A tyrosine set between two prolines marks this site on the target, a DUF5655 domain-containing protein from Eubacteriales. It sits in a loop beside a largely nonpolar patch of β-strands, and the binder, a nanobody, reaches both features. Every structure and outcome here is a computational model's reading of the interface, and none comes from an experiment.

The target sequence is: MSIEELMFFQGMPQMLPIYTTLLEQLTRRHPDITVKVSKTQISLRNRYVFAAVSLPWRKVKGWPTEYLLLTFGLSHHREHPRIVQAVEPYPNRWTHHVLLTHPNQVDQTILDWVEEAYQFALVK

The starting nanobody is: QVQLVESGGGSAQPGGSLRLSCAVSGSDRRISAAGWFRQAPGKQRELVARIYAAGGTTNYADSVKGRFTISRDNGWNTVYLQSNSLKPEDSAVYYCNVIYDEYDDFYYDKYWGQGTQVTVSS

Co-folded model of the target and the binder:
């Protein structure tokens, strides 16, 4: 884990364990994943960005005040109760958002979705 | 604060036309796409039309193809839906939607208007 990744969580350190759980699971499966830390997100990349995490930066009605926002990209719209938002900024490119509040929410459902996003990013 | 304000709804006769407008304000972020959705009582909200910034591509629900046209001004300050040859089945609350491109990141925000009622007499 880089110093940039640690510093990203300075304002909400209780979200760090969610990120480390996610990253450990993903990198065990795909050692080629690279990480880029920006002001607003940590992006996970193979050939392209396939997922990212971010911290709250605005209030959203109905969302908790503390969370790690997981974002992943697919070629289609996935509907599921855990997906709080899905947007299509480009034709056949759907960005999905999931709110994570505890490390135990990084379960097989999340890992399967991010795996699909990983595979999509390899061939898009 | 992002605001989307729809206008141009109202009542129409079958075969008539309405022009919906969505005034977009409150952010200097780049818009990647805008759209119109509709929801009739007891039904799910459905896509009517979408326009993308990339290439100016448009997409329409099959039920409105050839009758409705989505457009926008050059600055994306207003998004329009020209709704021609209206049918009673087009009666719904119409919602404007905008997707903002966040920075150079993998994050996109979606915003909705409050809705405008379209009623086509039977």
């Amino acid at each position: 884990m880089s110093i940039e990744e640690l510093m990203f969580f300075q304002g909400m350190p209780q979200m760090l364990p969610i990120y480390t759980t996610l990253l450990e699971q993903l990198t065990r499966r795909h050692p080629d994943i690279t990480v880029k830390v920006s002001k607003t997100q940590i992006s996970l990349r193979n050939r392209y960005v396939f997922a990212a995490v971010s911290l709250p930066w605005r209030k959203v009605k109905g969302w908790p005040t503390e969370y790690l926002l997981l974002t992943f990209g697919l070629s289609h719209h996935r509907e599921h109760p855990r997906i709080v938002q899905a947007v299509e900024p480009y034709p056949n490119r759907w960005t999905h958002h999931v709110l994570l509040t505890h490390p135990n929410q990084v379960d097989q459902t999340i890992l399967d979705w991010v795996e699909e996003a990983y595979q999509f990013a390899l061939v898009k | 604060q992002v605001q989307l304000v729809e206008s141009g709804g109202g009542s129409a006769q079958p075969g008539g036309s309405l022009r919906l407008s969505c005034a977009v304000s409150g952010s200097d972020r780049r818009i990647s796409a805008a759209g119109w959705f509709r929801q009739a009582p007891g039904k799910q909200r459905e896509l009517v039309a979408r326009i993308y910034a990339a290439g100016g591509t448009t997409n329409y629900a099959d039920s409105v193809k050839g009758r409705f046209t989505i457009s926008r001004d050059n600055g994306w300050n207003t998004v329009y839906l020209q709704s021609n040859s209206l049918k009673p089945e087009d009666s719904a609350v119409y919602y404007c939607n905008v997707i903002y491109d966040e920075y150079d990141d993998f994050y996109y925000d979606k915003y909705w208007g409050q809705g405008t009622q379209v009623t086509v007499s039977s």

Numbering runs sequentially along each chain and follows no antibody scheme. The tyrosine is the target's Y90, and its loop, E88 to P91, is met by the binder's S32 from CDR1, Y52, A54 and T57 from CDR2, and I99 and Y108 from CDR3. Binder F106 lies on the nonpolar patch, formed by target V49 to A52 and T71 to G73, while binder D109 forms a salt bridge with target R58. Each candidate is compared with the working design, the best one so far.

The first candidate, Y107D in CDR3, is predicted to be deleterious. The binder's tyrosine rests against target W57, L69 and H97, whereas with aspartate the nanobody cannot be placed reliably. A short, charged side chain is probably a poor partner for this aromatic and aliphatic surface, so the starting sequence remains the working design.

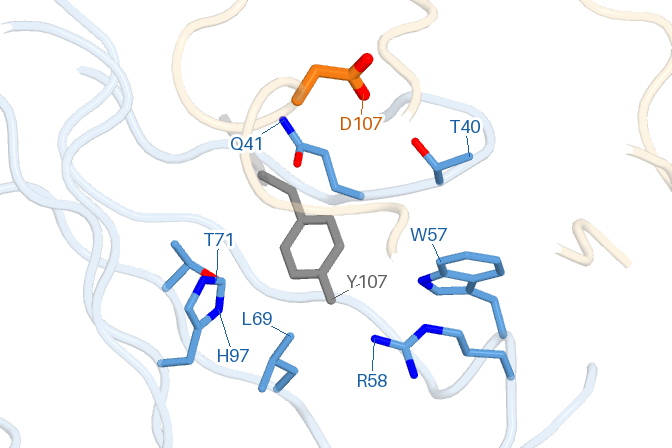
Y107D near target W57, L69 and H97, with the old side chain in gray, the new one in orange and target residues in blue. Dashes in these pictures mark polar contacts in a single prediction; a bond that most other predictions lack is treated as absent in the text.

With K110Q, near the end of CDR3, predicted affinity increases greatly. The lysine touches target V87 and donates a hydrogen bond to the backbone of target A86. Glutamine keeps only the V87 contact, and binder D105 also loses its hydrogen bond to target S38, so the contacts do not explain the gain. Removing a positive charge may help at a site that includes the target's R58, but that is conjecture. K110Q enters the working design.

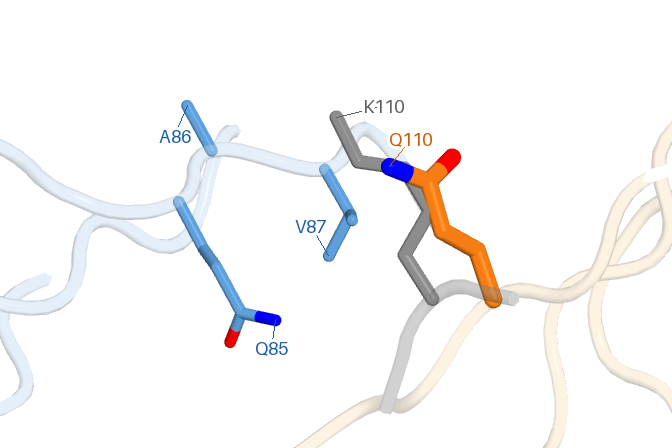
K110Q beside target Q85, A86 and V87.

Combining I99H and D105W in CDR3 is predicted to be strongly deleterious. Binder I99 lies against target V87, E88 and P89, while D105 at this stage only grazes target Q41. The candidate has no dependable docking arrangement. Either a polar ring at the isoleucine's contact or the bulk of tryptophan could be responsible.

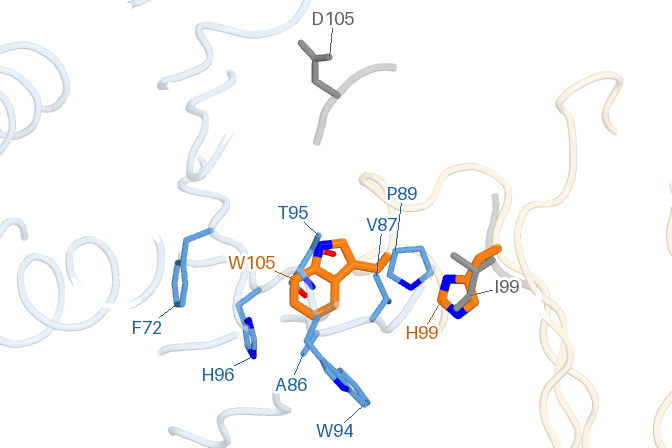
I99H and D105W, laid onto the earlier design's pose, with target F72, V87, P89 and T95.

The CDR3 pair D104G and Y107L is predicted to be beneficial. Binder position 104 makes no consistent target contact with either residue. In the working design, Y107 contacts target W57, L69 and H97 and now hydrogen-bonds to R58 and Q85; leucine retains only W57. A compact hydrophobe may be enough here, or glycine may help by freeing the loop's backbone and removing a charge. The effects cannot be separated, and both substitutions are carried forward.

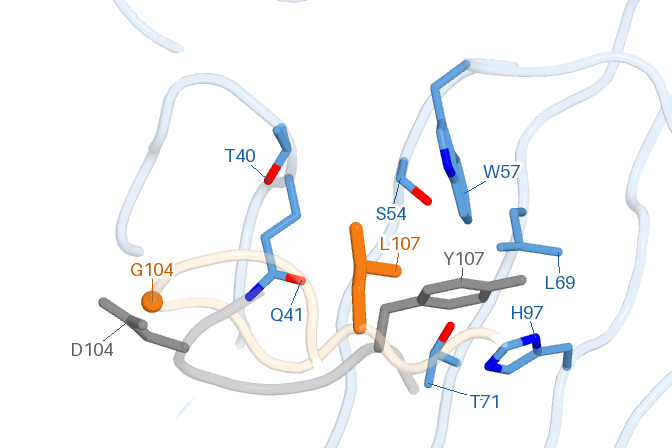
D104G and Y107L, with target Q41, W57, L69 and H97.

S32I in CDR1 together with I99W in CDR3 decreases predicted affinity sharply. Both original residues touch target P89, and I99 also meets V87 and E88. Once both are enlarged, the model finds no convincing placement. Crowding around the rigid proline is a reasonable inference, and the pair is dropped.

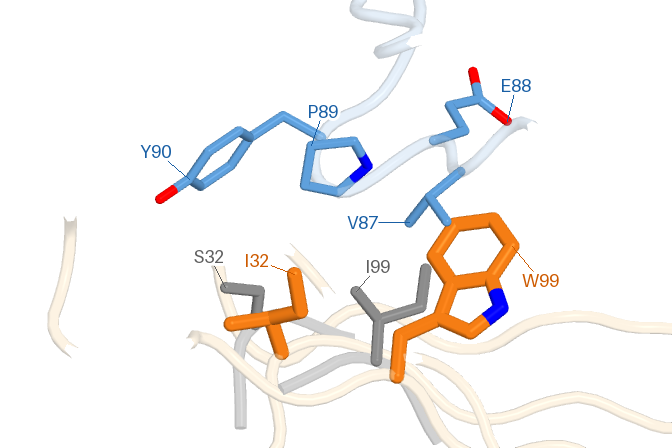
S32I and I99W beside the target stretch from V87 to Y90.

The candidate carrying Y108L and D109E is predicted to be highly deleterious. Binder Y108 spreads across target V87, P89, Y90 and T95, and D109 pairs with target R58. Leucine gives up the flat aromatic face, while glutamate keeps the charge but moves it outward by a methylene. Either might spoil the fit, though the new complex is too uncertain to inspect.

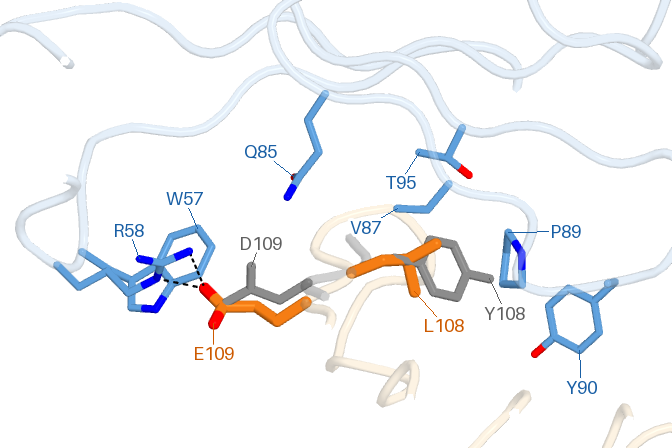
Y108L and D109E, with target R58, V87, P89, Y90 and T95.

For Y52V in CDR2 with D109Y in CDR3, predicted affinity again decreases greatly. Binder Y52 runs along the target loop from E88 to P91 and hydrogen-bonds to E88. Valine has neither that reach nor a hydroxyl, and tyrosine at 109 cannot form a salt bridge with target R58. No trustworthy pose emerges, perhaps because separate anchors are removed together.

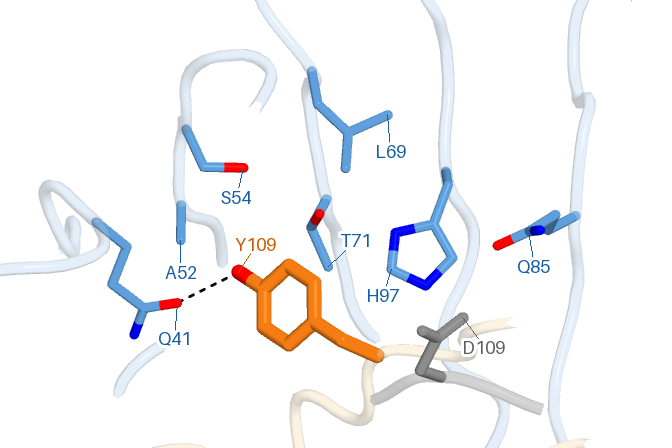
D109Y, with target Q41, L69, T71, Q85 and H97.

D105P with L107H is predicted to be deleterious. Binder D105 now hydrogen-bonds to target T40 and touches Q41. Proline stays against Q41 and trades the T40 bond for a backbone bond to Q41, while the backbone of binder Y103 picks up T40. Histidine meets target W57 just as leucine does. With so much preserved, the contacts offer little explanation; a stiffer loop or a more polar neighbour for W57 may be the cost.

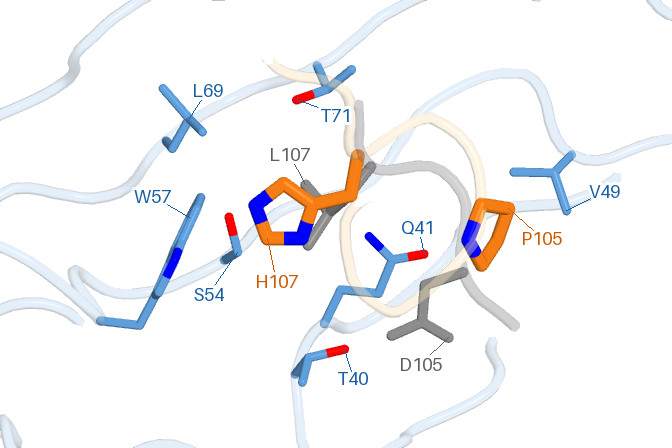
D105P and L107H near target T40, Q41 and W57.

When I99V is paired with L107Q, predicted affinity decreases. The shorter valine keeps target V87 and P89 but no longer reaches E88. Glutamine leaves target W57 for Q41, to which binder D105 also gains a backbone hydrogen bond. The new polar interactions apparently do not repay the lost packing, although neither substitution can be blamed alone.

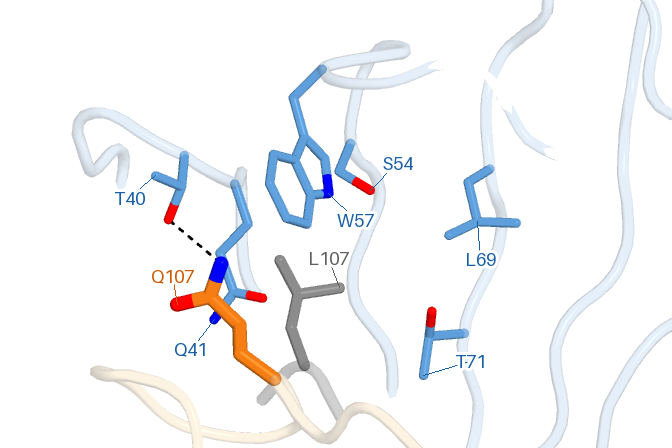
L107Q, with target Q41, W57 and L69.

Two serines, D105S and Y108S, are predicted to be strongly deleterious. At binder position 105 the hydrogen bond shifts from target T40 to Q41. At 108, serine keeps target P89 but loses V87, Y90 and T95. Elsewhere, binder A54 parts from target Y90 and binder F106 from target T95, though binder D101 gains a hydrogen bond to Y90. The pattern suggests that packing loosens beyond the substituted positions.

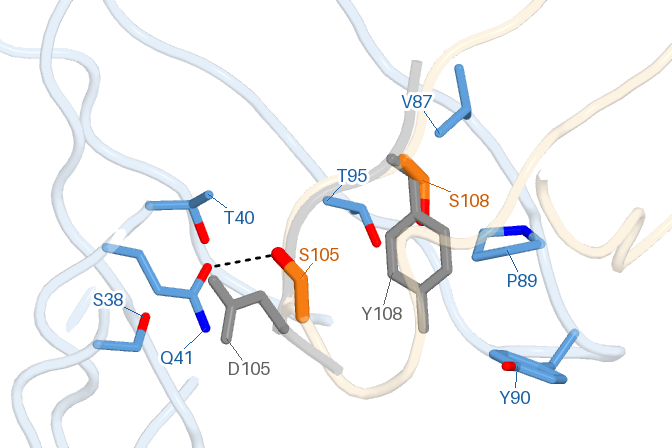
D105S and Y108S, with target T40, Q41, P89, Y90 and T95.

R30S in CDR1 plus Y108H decreases predicted affinity. In the working design, binder R30 hydrogen-bonds to target Y90, whereas serine makes no lasting contact. Histidine at 108 keeps target P89 and adds a backbone hydrogen bond with H97, but gives up V87, Y90 and T95. Binder D101 again bonds to Y90, which seems insufficient to offset the losses.

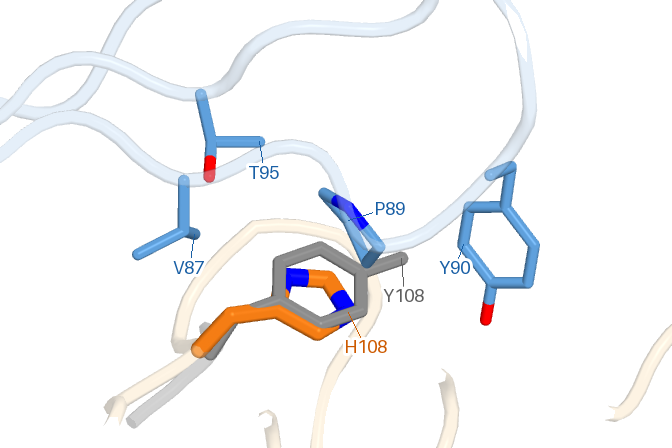
Y108H among target V87, P89, Y90 and T95.

The combination of Y52M and D109N is predicted to be deleterious. Methionine still touches target Y90 and P91, but loses P89 and both the packing and the hydrogen bond at E88. Asparagine, similar to aspartate in shape but uncharged, lets go of target R58 and finds no regular partner. The nanobody also docks differently, so some of these changes may reflect movement of the whole domain.

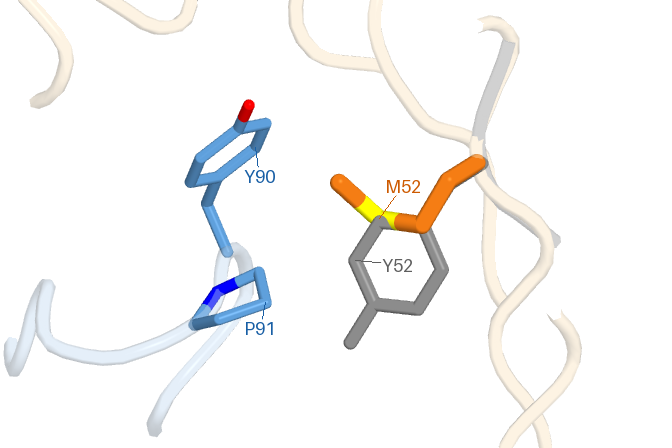
Y52M near target Y90 and P91, with the old binder laid onto the new pose.

Y108T on its own produces a large decrease in predicted affinity. Threonine touches target P89 and hydrogen-bonds to H97, but leaves V87, Y90 and T95. Binder F106 also loses target T95, and binder D101 once more bonds to target Y90. Here the cost belongs to position 108 alone, and it suggests that added hydrogen bonds are a poor replacement for the tyrosine's broad packing.

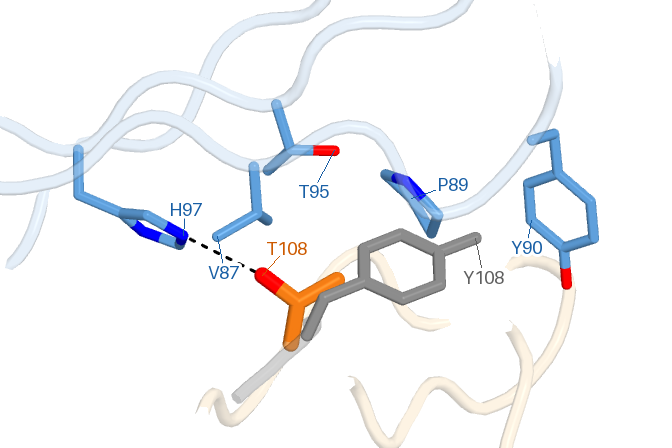
Y108T, with target V87, P89, Y90, T95 and H97.

A54M in CDR2 is predicted to be neutral. Alanine and methionine both contact target Y90, and the longer side chain finds no additional partner. There seems to be room here but little to gain from filling it, and the working design keeps alanine.

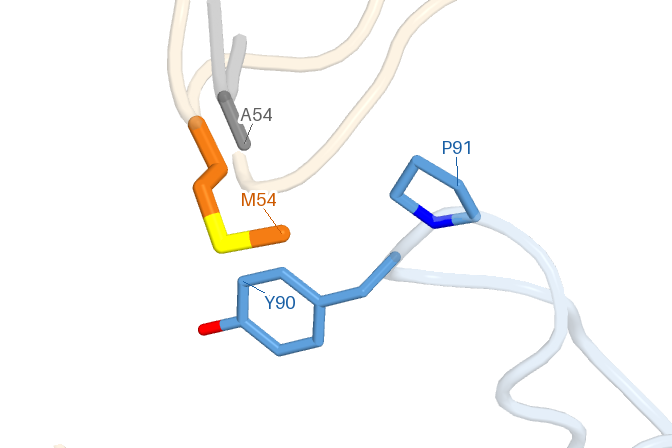
A54M beside target Y90 and P91.

With S32W and Y108N, predicted affinity decreases steeply. A small binder residue against target P89 becomes very bulky, and the tyrosine spanning target V87, P89, Y90 and T95 becomes a short amide. The model cannot settle on a placement. The result agrees with Y108T, though tryptophan may add crowding of its own.

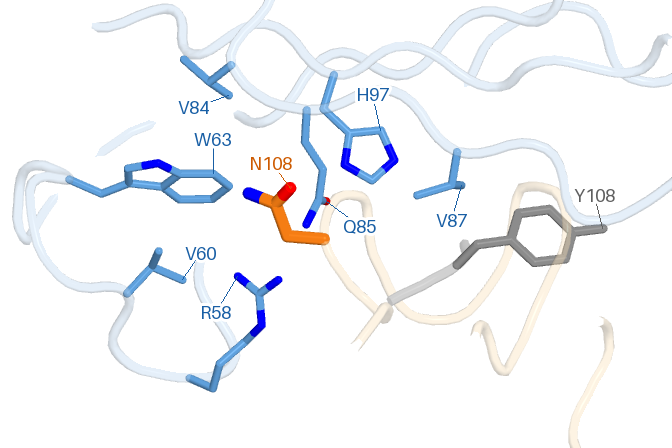
Y108N, laid onto the earlier design's pose, with target R58, Q85, V87 and H97.

S32A together with F106L is predicted to be beneficial. Alanine preserves the contact with target P89. Leucine keeps target V49, F50, A51 and F72 and adds G73, while giving up A52, T71, T95 and a backbone hydrogen bond to Q41. Binder D105 now makes a backbone bond to Q41 and both touches and hydrogen-bonds to target S43, and binder Y108 loses T95. The smaller hydrophobe may let CDR3 settle more comfortably on the strands, but alanine could also contribute. Both substitutions are kept.

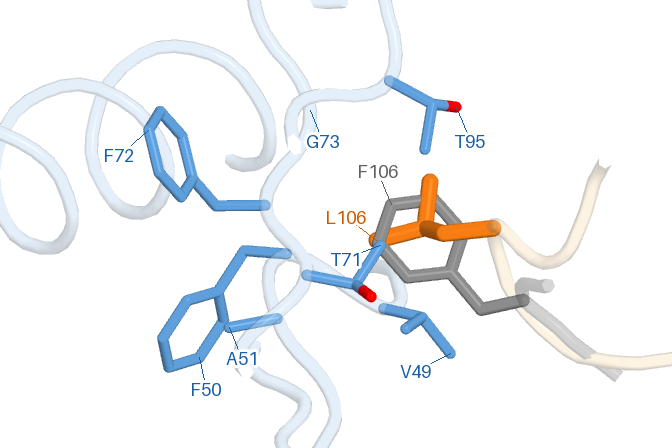
F106L against target V49, F50, A51, F72 and G73.

This candidate is the best of the run, carrying S32A, D104G, F106L, Y107L and K110Q. Its predicted affinity is far higher than that of the starting nanobody, and its interface is modelled with confidence. That interface also includes a salt bridge from binder R50 to target E88 and a hydrogen bond from binder D109 to target Q85.

Its sequence is: QVQLVESGGGSAQPGGSLRLSCAVSGSDRRIAAAGWFRQAPGKQRELVARIYAAGGTTNYADSVKGRFTISRDNGWNTVYLQSNSLKPEDSAVYYCNVIYDEYGDLLYDQYWGQGTQVTVSS

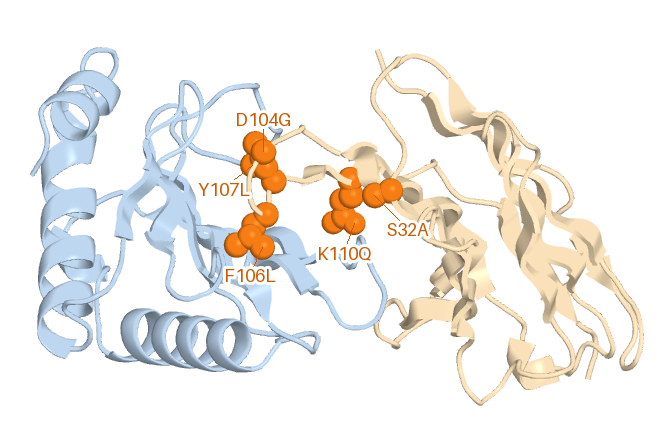
The final complex, with the target in pale blue, the binder in pale orange and the side chains that differ from the start as orange spheres.

The predictions favor a binder that holds the target's E88 to P91 loop with aromatic residues and covers the neighbouring strands with hydrophobic ones. The clearest preference is for tyrosine at binder position 108, against target P89 and Y90: every candidate that replaces it fares worse, including a single substitution. The models also favor keeping binder Y52 along that loop, the aliphatic I99 against target V87 to P89, and D109 opposite target R58, although this evidence comes from paired substitutions.

Binder positions 106 and 107 appear to suit hydrophobes, with leucine sufficient both on the nonpolar patch and against target W57. Glutamine is strongly favored over lysine at 110. The best model has a small residue at 32, glycine at 104 and a hydrogen-bonding aspartate at 105, while 54 accepts alanine or methionine. The predictions argue against charged or more polar residues at 107, added bulk at 32 and 99 beside target P89, and giving up the tyrosine at 108 in exchange for hydrogen bonds.